# Editing a minibinder against an alphaproteobacterial acyl-CoA thioesterase

The target is an acyl-CoA thioesterase from Alphaproteobacteria, possibly just one domain of the protein. The site is an exposed edge of its β-sheet, flanked by helices and loops, and the binder is a 70-residue miniprotein.

Target sequence: MWKPTDAPVNSPVFSHEIRVTWGDCDPAQIAYTGRIPYWALESIDAWWEHSAGLDWYALNVDRAIGTPFVHMTLDFSAPITPRHTLRCQVALLKLGVRSIRHSVTGFQDATQCFKGEFVSVFVDTKTFTSRRPPDDLVKIFRALQSAPIAEGKA

Starting binder: MSWYRMHLEIDTFPGENPDDYDEDPDIPVPRRSIRDVLFRYIDELLNRPGDVDVEIGDDVKVTIRREPLS

A model of the two together, with the target as the first chain:
């Protein structure tokens, strides 16, 4: 079993909110488990836009860079319901030579509902080969991992 | 209905060691995205009783482990 990566020191946590509705629920009146991987991916996409100014569409179309996932894990530990907002906290765990790793942890109030780790590889979409991230992205992500954590500033 | 704790894992080639991409640029880019695996297969796999261990297209491994709530 793949072991979770330790979170880096001083990595800020980005939060993405998801509204859970009746349409997400199965007959047990909790969210269908199959929705959770998509919510995690949506949260990583939002992290890209927030942190780099480029969501996945812009990264692929404007920069010819893809980040396909090569590995993911999700541990599900509590049901998700429409009574509370689902807050998905995304952290950059590691910027590798050709890869990037995130965690996503979903909360409703103080309850952790799921936790996942996601590994992507940088790909040149014109040649469909792995590549290093471009220098401007490396600079941004290196700064994120070095910055003091200043969560919750109004 | 009881809620089970569950672990889902999806791996592409080269399996469980993503660090291989950092050390070997010749490792092929995965032929299937994990998003495609989720779209095509995850509902059926989640609906199976018990644990799941499957390979899809010889290049994707999906593992599901379930535990009763204590």
């Amino acid at each position: 079993m793949w072991k979770p990566t330790d979170a880096p020191v001083n990595s800020p946590v980005f939060s993405h909110e998801i509204r859970v509705t009746w349409g997400d629920c199965d007959p047990a009146q909790i969210a269908y488990t199959g929705r959770i991987p998509y919510w995690a991916l949506e949260s990583i996409d939002a992290w890209w836009e927030h942190s780099a100014g480029l969501d996945w569409y812009a990264l692929n179309v404007d920069r010819a860079i893809g980040t396909p996932f090569v590995h993911m894990t999700l541990d599900f530990s509590a049901p998700i319901t429409p009574r509370h907002t689902l807050r998905c906290q995304v952290a950059l765990l590691k910027l590798g030579v050709r890869s990037i790793r995130h965690s996503v942890t979903g909360f409703q109030d103080a309850t952790q509902c799921f936790k996942g780790e996601f590994v992507s590889v940088f790909v040149d979409t014109k040649t469909f080969t792995s590549r290093r991230p471009p220098d401007d992205l490396v600079k941004i992500f290196r700064a994120l991992q070095s910055a003091p954590i200043a969560e919750g500033k109004a | 209905m009881s809620w089970y704790r569950m672990h889902l894992e999806i791996d592409t080639f080269p399996g469980e060691n993503p660090d291989d991409y950092d050390e070997d640029p010749d490792i092929p880019v995965p032929r299937r995205s994990i998003r495609d695996v989720l779209f095509r297969y995850i509902d059926e796999l989640l609906n199976r009783p018990g644990d799941v261990d499957v390979e899809i297209g010889d290049d994707v491994k999906v593992t599901i482990r379930r535990e009763p709530l204590s």

All structures here were predicted, and each effect reflects a computed assessment of the interface rather than a measurement.

In the starting model, the binder's first strand made backbone hydrogen bonds along target Val70 to Phe76. Its first helix lay near target Val119 and Val121, and its second near target Thr33 and Tyr38. Each variant was built on, and compared with, the best design so far, called the reference.

## Leu8 to Ile and Leu46 to Gln

Changing Leu8 to Ile and Leu46 to Gln gave a poorer predicted binder. In the first strand, Leu8 had touched target Leu74 and Phe76; Ile kept the backbone bond but lost the side-chain contact with Leu74. In the second helix, Gln46 stayed against target Thr33 and added hydrogen bonds to it and target Gly34. Either edit could have caused the loss.

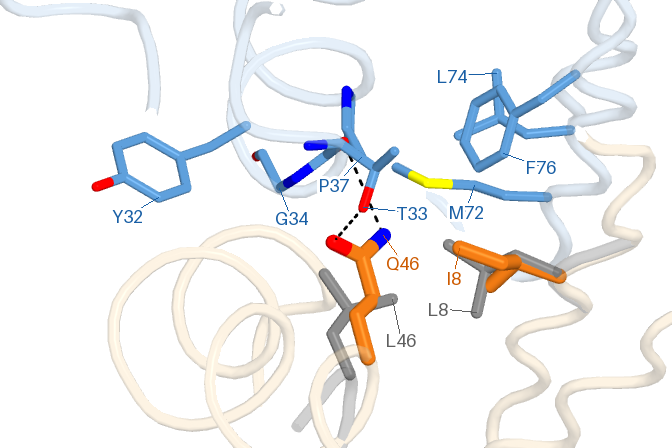
Leu8 to Ile and Leu46 to Gln near target Thr33, Gly34, Leu74 and Phe76, with old side chains gray, new ones orange and target residues blue. Throughout, dashed lines are the polar contacts of just the one model drawn; the text follows the consensus of the predictions, so the two can differ.

## Leu38 to Ile

Leu38 to Ile left predicted affinity about the same. Both isomers rested against target Pro37 and Tyr38 from the second helix. A backbone hydrogen bond to target Tyr38 disappeared at no evident cost.

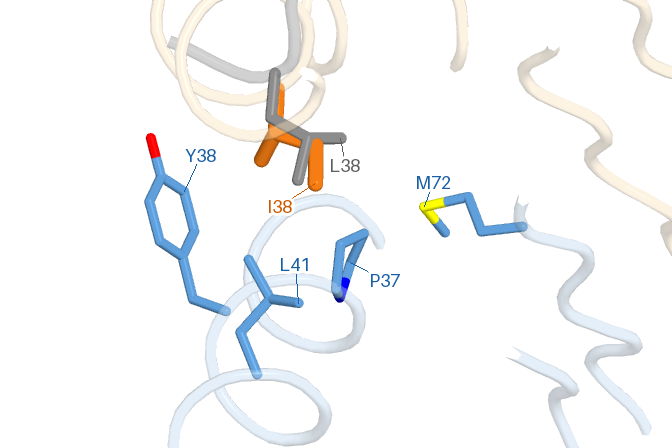
Leu38 to Ile beside target Pro37 and Tyr38.

## His7 to Ile

The predicted effect of His7 to Ile was neutral. This strand residue gave up its contact with target Thr73 and its hydrogen bond to target Asp75, though it still touched the latter. Binder Arg5 formed a salt bridge with that aspartate, perhaps compensating.

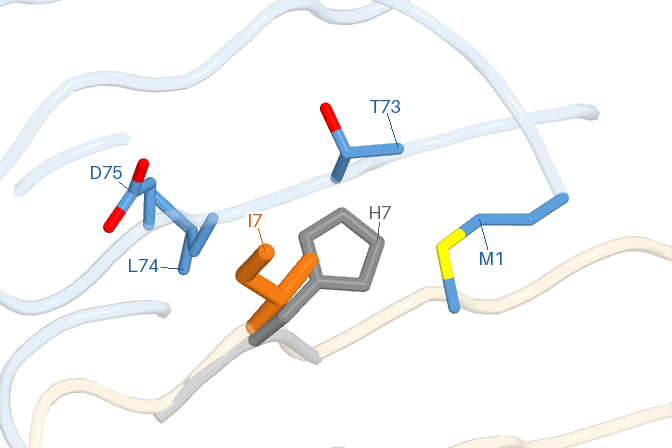
His7 to Ile beside target Thr73 and Asp75.

## Arg5 to Tyr and Pro30 to Ile

With Arg5 to Tyr and Pro30 to Ile, the variant ranked about level. Tyr5 met target Ser77, as Arg had. In the loop before the second helix, Pro30 had leaned on target Val70, whereas Ile only grazed target Val123 and Phe128.

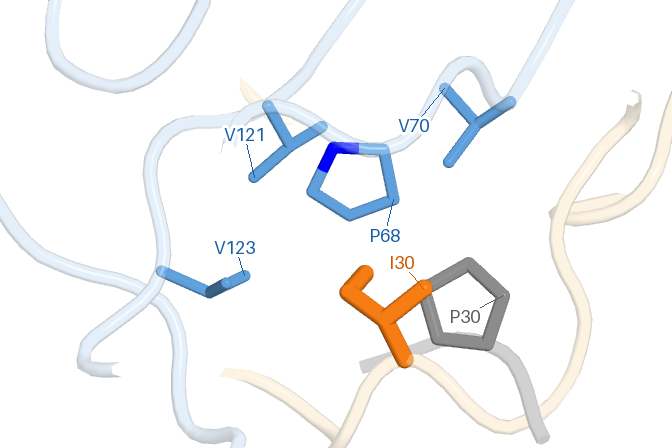
Pro30 to Ile among target Pro68, Val70, Val121 and Val123.

## Pro18 to Leu and Pro30 to Val

Pro18 to Leu with Pro30 to Val brought no clear predicted change. In the first helix, position 18 traded target His71 and Val119 for target Trp2 and Val70. Val30 kept proline's contact with target Val70 and added target Pro68, so it remained a nonpolar residue among nonpolar neighbors.

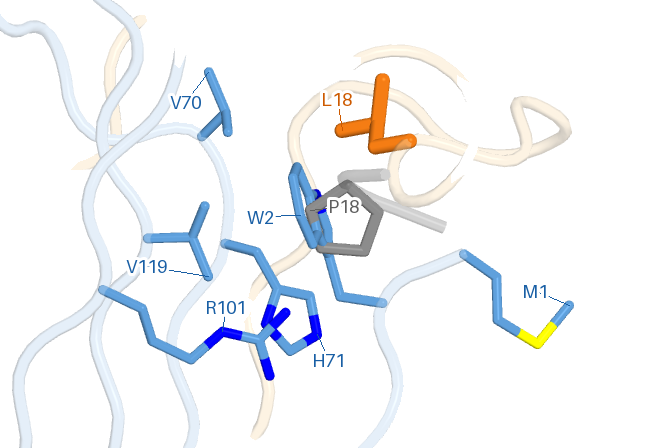
Pro18 to Leu near target Trp2, Val70, His71 and Val119.

## Glu9 to Asp

Shortening Glu9 to Asp made little difference to predicted affinity. The strand residue still lay against target His71 and Thr73, and it gained a hydrogen bond to the histidine. Either acid seemed to suit these polar neighbors.

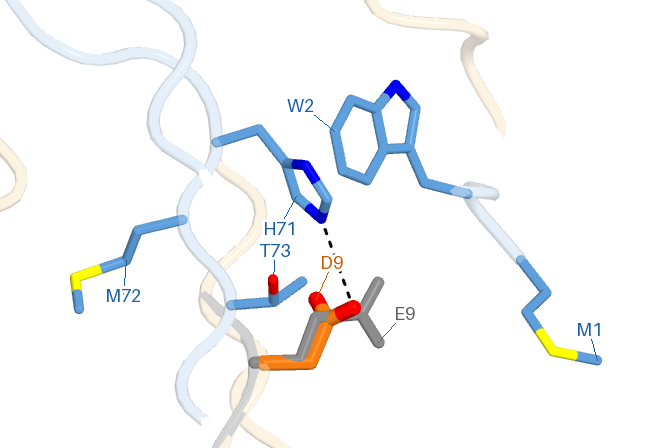
Glu9 to Asp beside target His71 and Thr73.

## Tyr21 to Phe

Tyr21 to Phe produced a better predicted binder. From the first helix, Tyr had contacted target Val70 and Val121. Phe contacted target Val70 and Val119, and its backbone hydrogen-bonded to target Ser99. Nearby, binder Phe13 reached target Val70, while binder Asp19 lost its salt bridge to target Lys94.

A hydroxyl is costly to bury without a partner, so the plain ring may have suited these valines better. This variant became the reference.

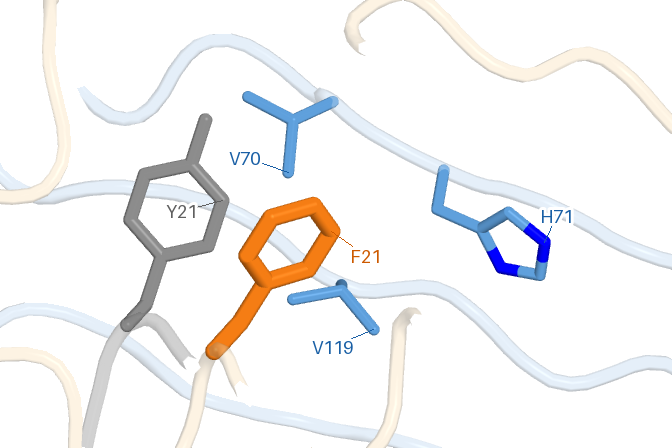
Tyr21 to Phe near target Val70, His71 and Val119, with the old binder laid onto the new pose.

## Arg5 to Ser

Arg5 to Ser ranked about the same as the new reference. Near the start of the strand, Ser lost the contact with target Ser77 and merely brushed target Phe76. The long, charged side chain was apparently dispensable.

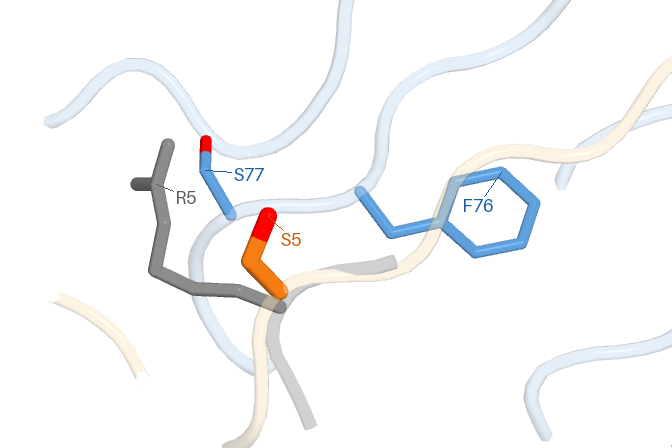
Arg5 to Ser near target Phe76 and Ser77.

## Leu8 to Arg

Leu8 to Arg caused a large predicted loss. Like Ile earlier, Arg kept the backbone bond to target Leu74 and the contact with target Phe76, but lost side-chain packing with Leu74. It also brought a charge into hydrophobic surroundings, which probably explains the size of the drop.

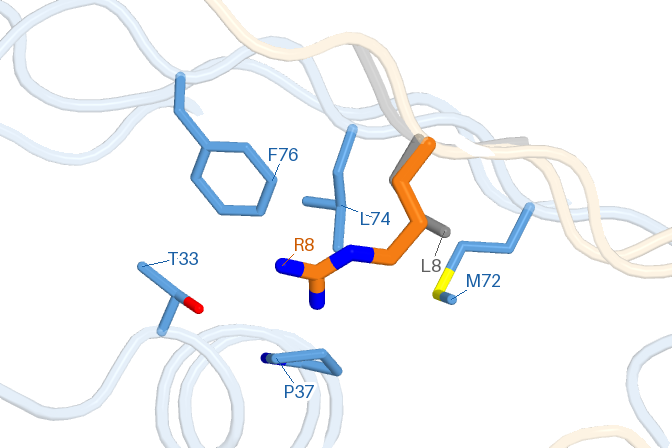
Leu8 to Arg among target Met72, Leu74 and Phe76.

## Ile34 to Leu and Phe39 to Arg

Predicted affinity held steady with Ile34 to Leu and Phe39 to Arg, both in the second helix. Leu34 kept target Phe69 and Met72, exchanging target Val70 and His71 for target Leu41. Position 39 bonded to target Tyr38 through its backbone before and after, which may be why so different a side chain was tolerated.

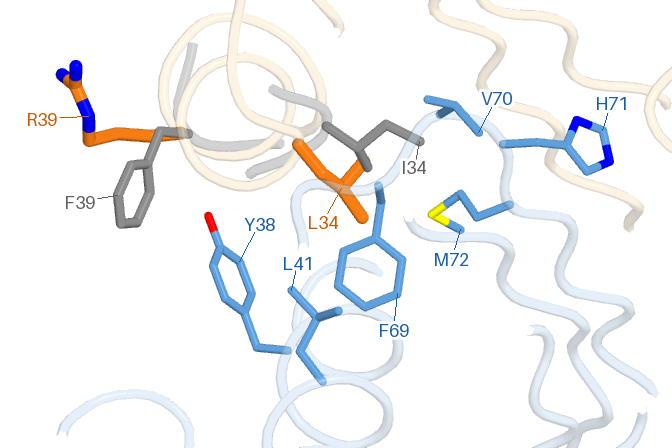
Ile34 to Leu and Phe39 to Arg near target Tyr38, Leu41, Phe69 and Met72.

## His7 to Ile and Leu46 to Tyr

Combining His7 to Ile with Leu46 to Tyr had a negative predicted effect. Ile7 again lost the hydrogen bond to target Asp75, while Tyr46 touched target Gly34 as well as Thr33. Ile7 alone had been neutral on the earlier reference, so suspicion falls on Tyr46, although its contacts show no obvious fault.

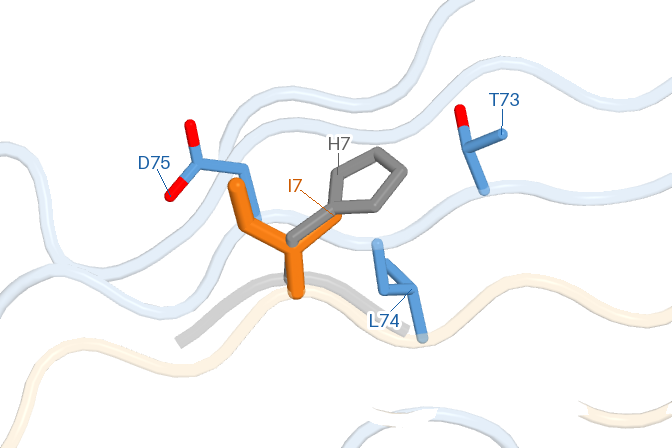
His7 to Ile beside target Thr73, Leu74 and Asp75.

## His7 to Lys and Leu8 to Val

The variant with His7 to Lys and Leu8 to Val ranked worse. Lys7 touched target Asp75 but lacked histidine's hydrogen bond. Val8 kept the strand pairing and the contact with target Phe76, yet its side chain no longer met target Leu74. That matches the other Leu8 replacements, though a contribution from Lys7 cannot be excluded.

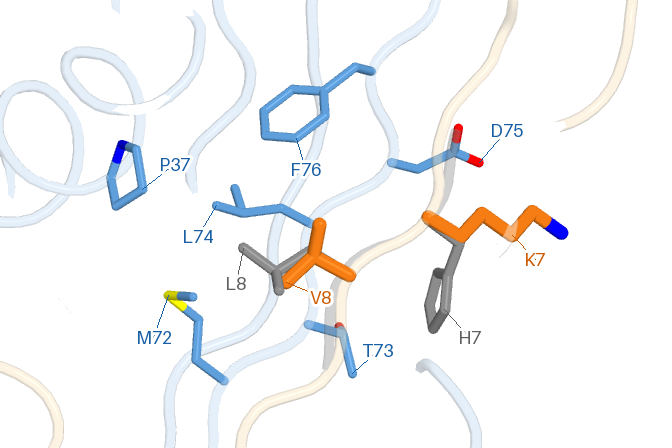
His7 to Lys and Leu8 to Val along target Thr73, Leu74, Asp75 and Phe76.

## Ile10 to Ser

Ile10 to Ser was roughly neutral in the prediction, but the pose shifted. Ile had touched target Met72 and paired with its backbone; Ser did both with target Val70. Binder Tyr4 also replaced Met6 as the backbone partner of target Phe76. The strand appears to have slid along the edge, so this says little about Ser in the original arrangement.

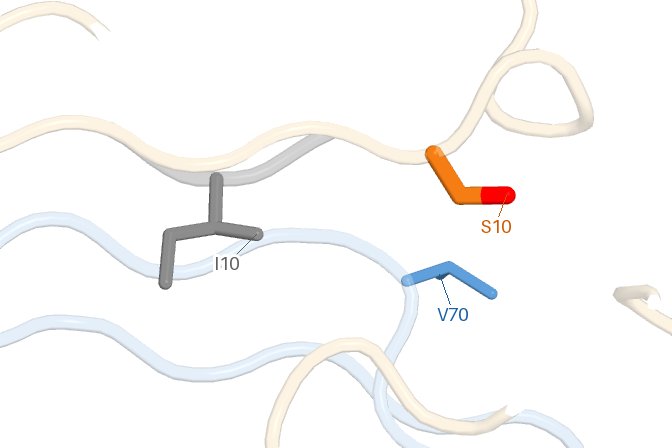
Ile10 to Ser beside target Val70, with the old binder laid onto the new pose.

## Arg35 to Lys

Swapping Arg35 to Lys gave neither a predicted gain nor a loss. From the second helix, Arg had only skimmed target Tyr38 and Leu41. Lys lay against target Leu41 and Trp56, but the closer contact earned no better rank.

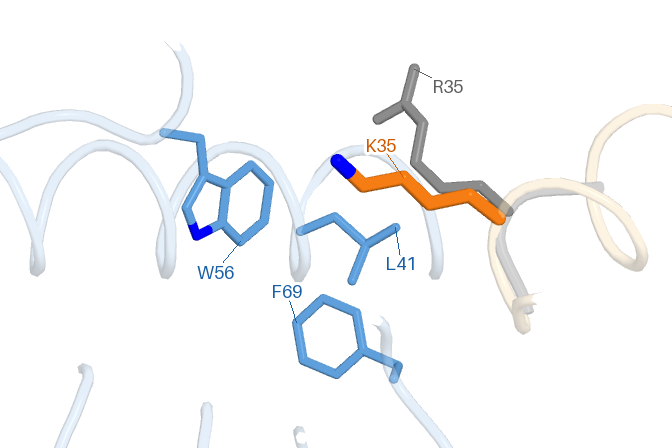
Arg35 to Lys near target Leu41, Trp56 and Phe69.

## Pro30 to Glu

Predicted affinity was lower with Pro30 to Glu. The loop proline had sat against target Pro68 and Val70, while Glu left both and made only glancing contact with target Phe128. Ile had also left that spot without a penalty in its paired variant, so a charge near this nonpolar patch is a likelier cause than lost contact alone.

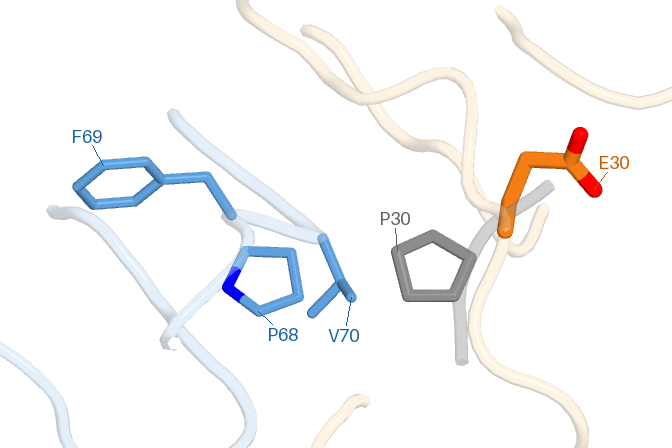
Pro30 to Glu near target Pro68, Phe69 and Val70.

## Ile10 to Trp and Val29 to Leu

Ile10 to Trp together with Val29 to Leu ranked far worse. Trp10 retained the backbone bond and side-chain contact with target Met72. In the loop, Leu29 added target Phe128 and Ser130 to valine's partners, target Val123 and Thr129. Binder Glu9, Asp11 and Phe13 all lost interactions, hinting that the bulky indole disturbed the strand, but neither edit was tested alone.

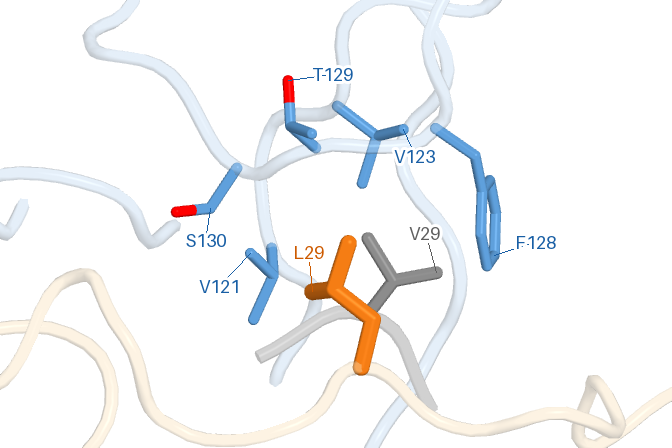
Val29 to Leu near target Val123, Phe128, Thr129 and Ser130.

## Ile27 to Val

Trimming Ile27 to Val had no appreciable predicted effect. This loop residue lost touch with target Arg98 but kept its contact with target Val121 and its backbone bond to target Ser130. The extra carbon seemed to contribute little.

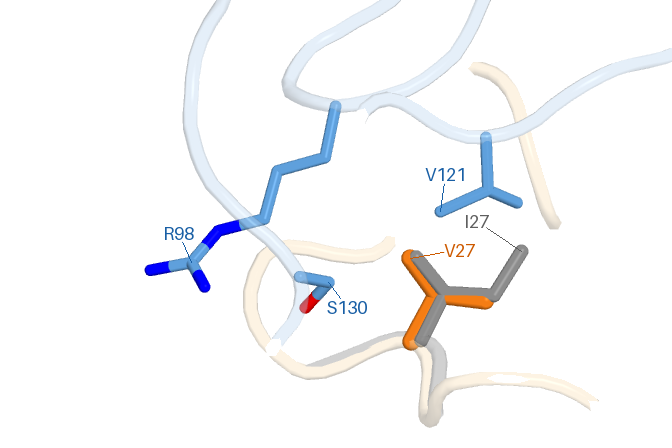
Ile27 to Val beside target Arg98, Val121 and Ser130.

## Arg5 to Lys

Arg5 to Lys left the ranking essentially unchanged. Lys kept the charge but came only loosely up to target Phe76 and Ser77. As with Ser, weakening the contact at this end of the strand cost nothing evident.

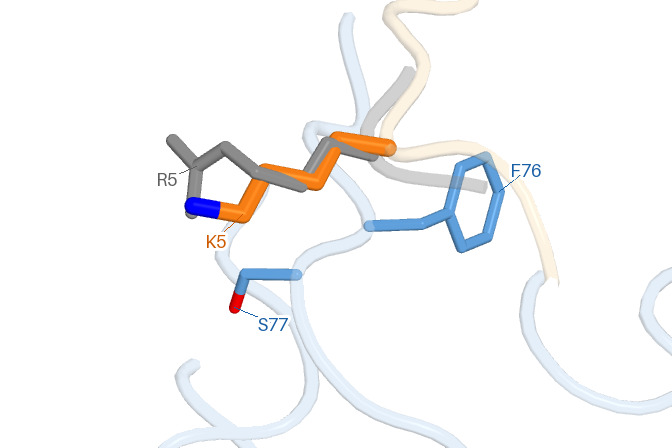
Arg5 to Lys near target Phe76 and Ser77.

## Thr12 to Ala and Val60 to Thr

Thr12 to Ala with Val60 to Thr gave a predicted gain. Just past the first strand, Ala12 kept its backbone pairing and contact with target Val70, giving up threonine's side-chain hydrogen bond. Position 60, in the third strand, had no persistent target contact before or after. Binder Arg5 gained a salt bridge to target Asp75 as binder His7 let go of it.

The contacts do not clearly explain the gain, and neither edit can be credited alone. Both were carried forward.

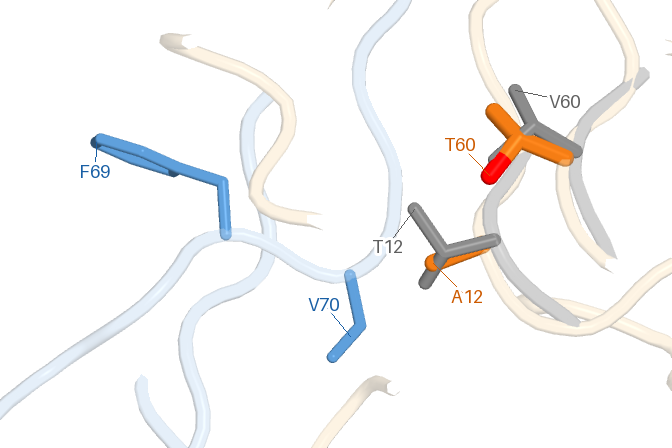
Thr12 to Ala and Val60 to Thr, with target Phe69 and Val70 drawn.

## What this target wants from a binder

The best design combined Tyr21 to Phe, Thr12 to Ala and Val60 to Thr. It ranked better than the start, and its interface was predicted with confidence.

Final binder: MSWYRMHLEIDAFPGENPDDFDEDPDIPVPRRSIRDVLFRYIDELLNRPGDVDVEIGDDTKVTIRREPLS

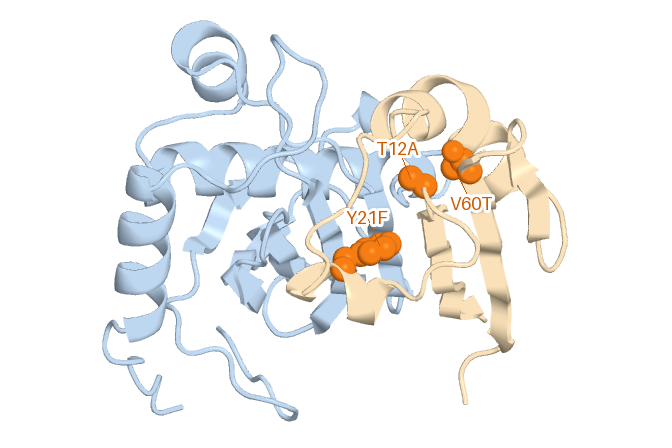
The whole final complex, with the target pale blue, the binder pale orange and side chains that differ from the start as orange spheres.

The predictions favor a strand that extends the target's sheet, with binder positions 6, 8, 10 and 12 pairing with target Phe76, Leu74, Met72 and Val70. Leu is preferred at position 8, where every replacement lost side-chain contact with target Leu74 and appeared in a poorer predicted binder. Ile at position 10 preserves the modelled register, and Ala suits position 12, at least alongside Thr60.

Beside the strand, the predictions favor nonpolar side chains: Phe at binder position 21 against the target's valines, Pro or an aliphatic residue at 30, and Ile or Leu at 34 and 38. Leu remains the safest choice at 46. Binder positions 5, 7, 9, 27 and 35 each tolerated a change made alone.

The clearest things to avoid are Arg at position 8 and Glu at position 30, both charges near hydrophobic surface. Trp10 with Leu29 was also strongly disfavored as a pair. Extra contacts or hydrogen bonds did not reliably raise predicted affinity.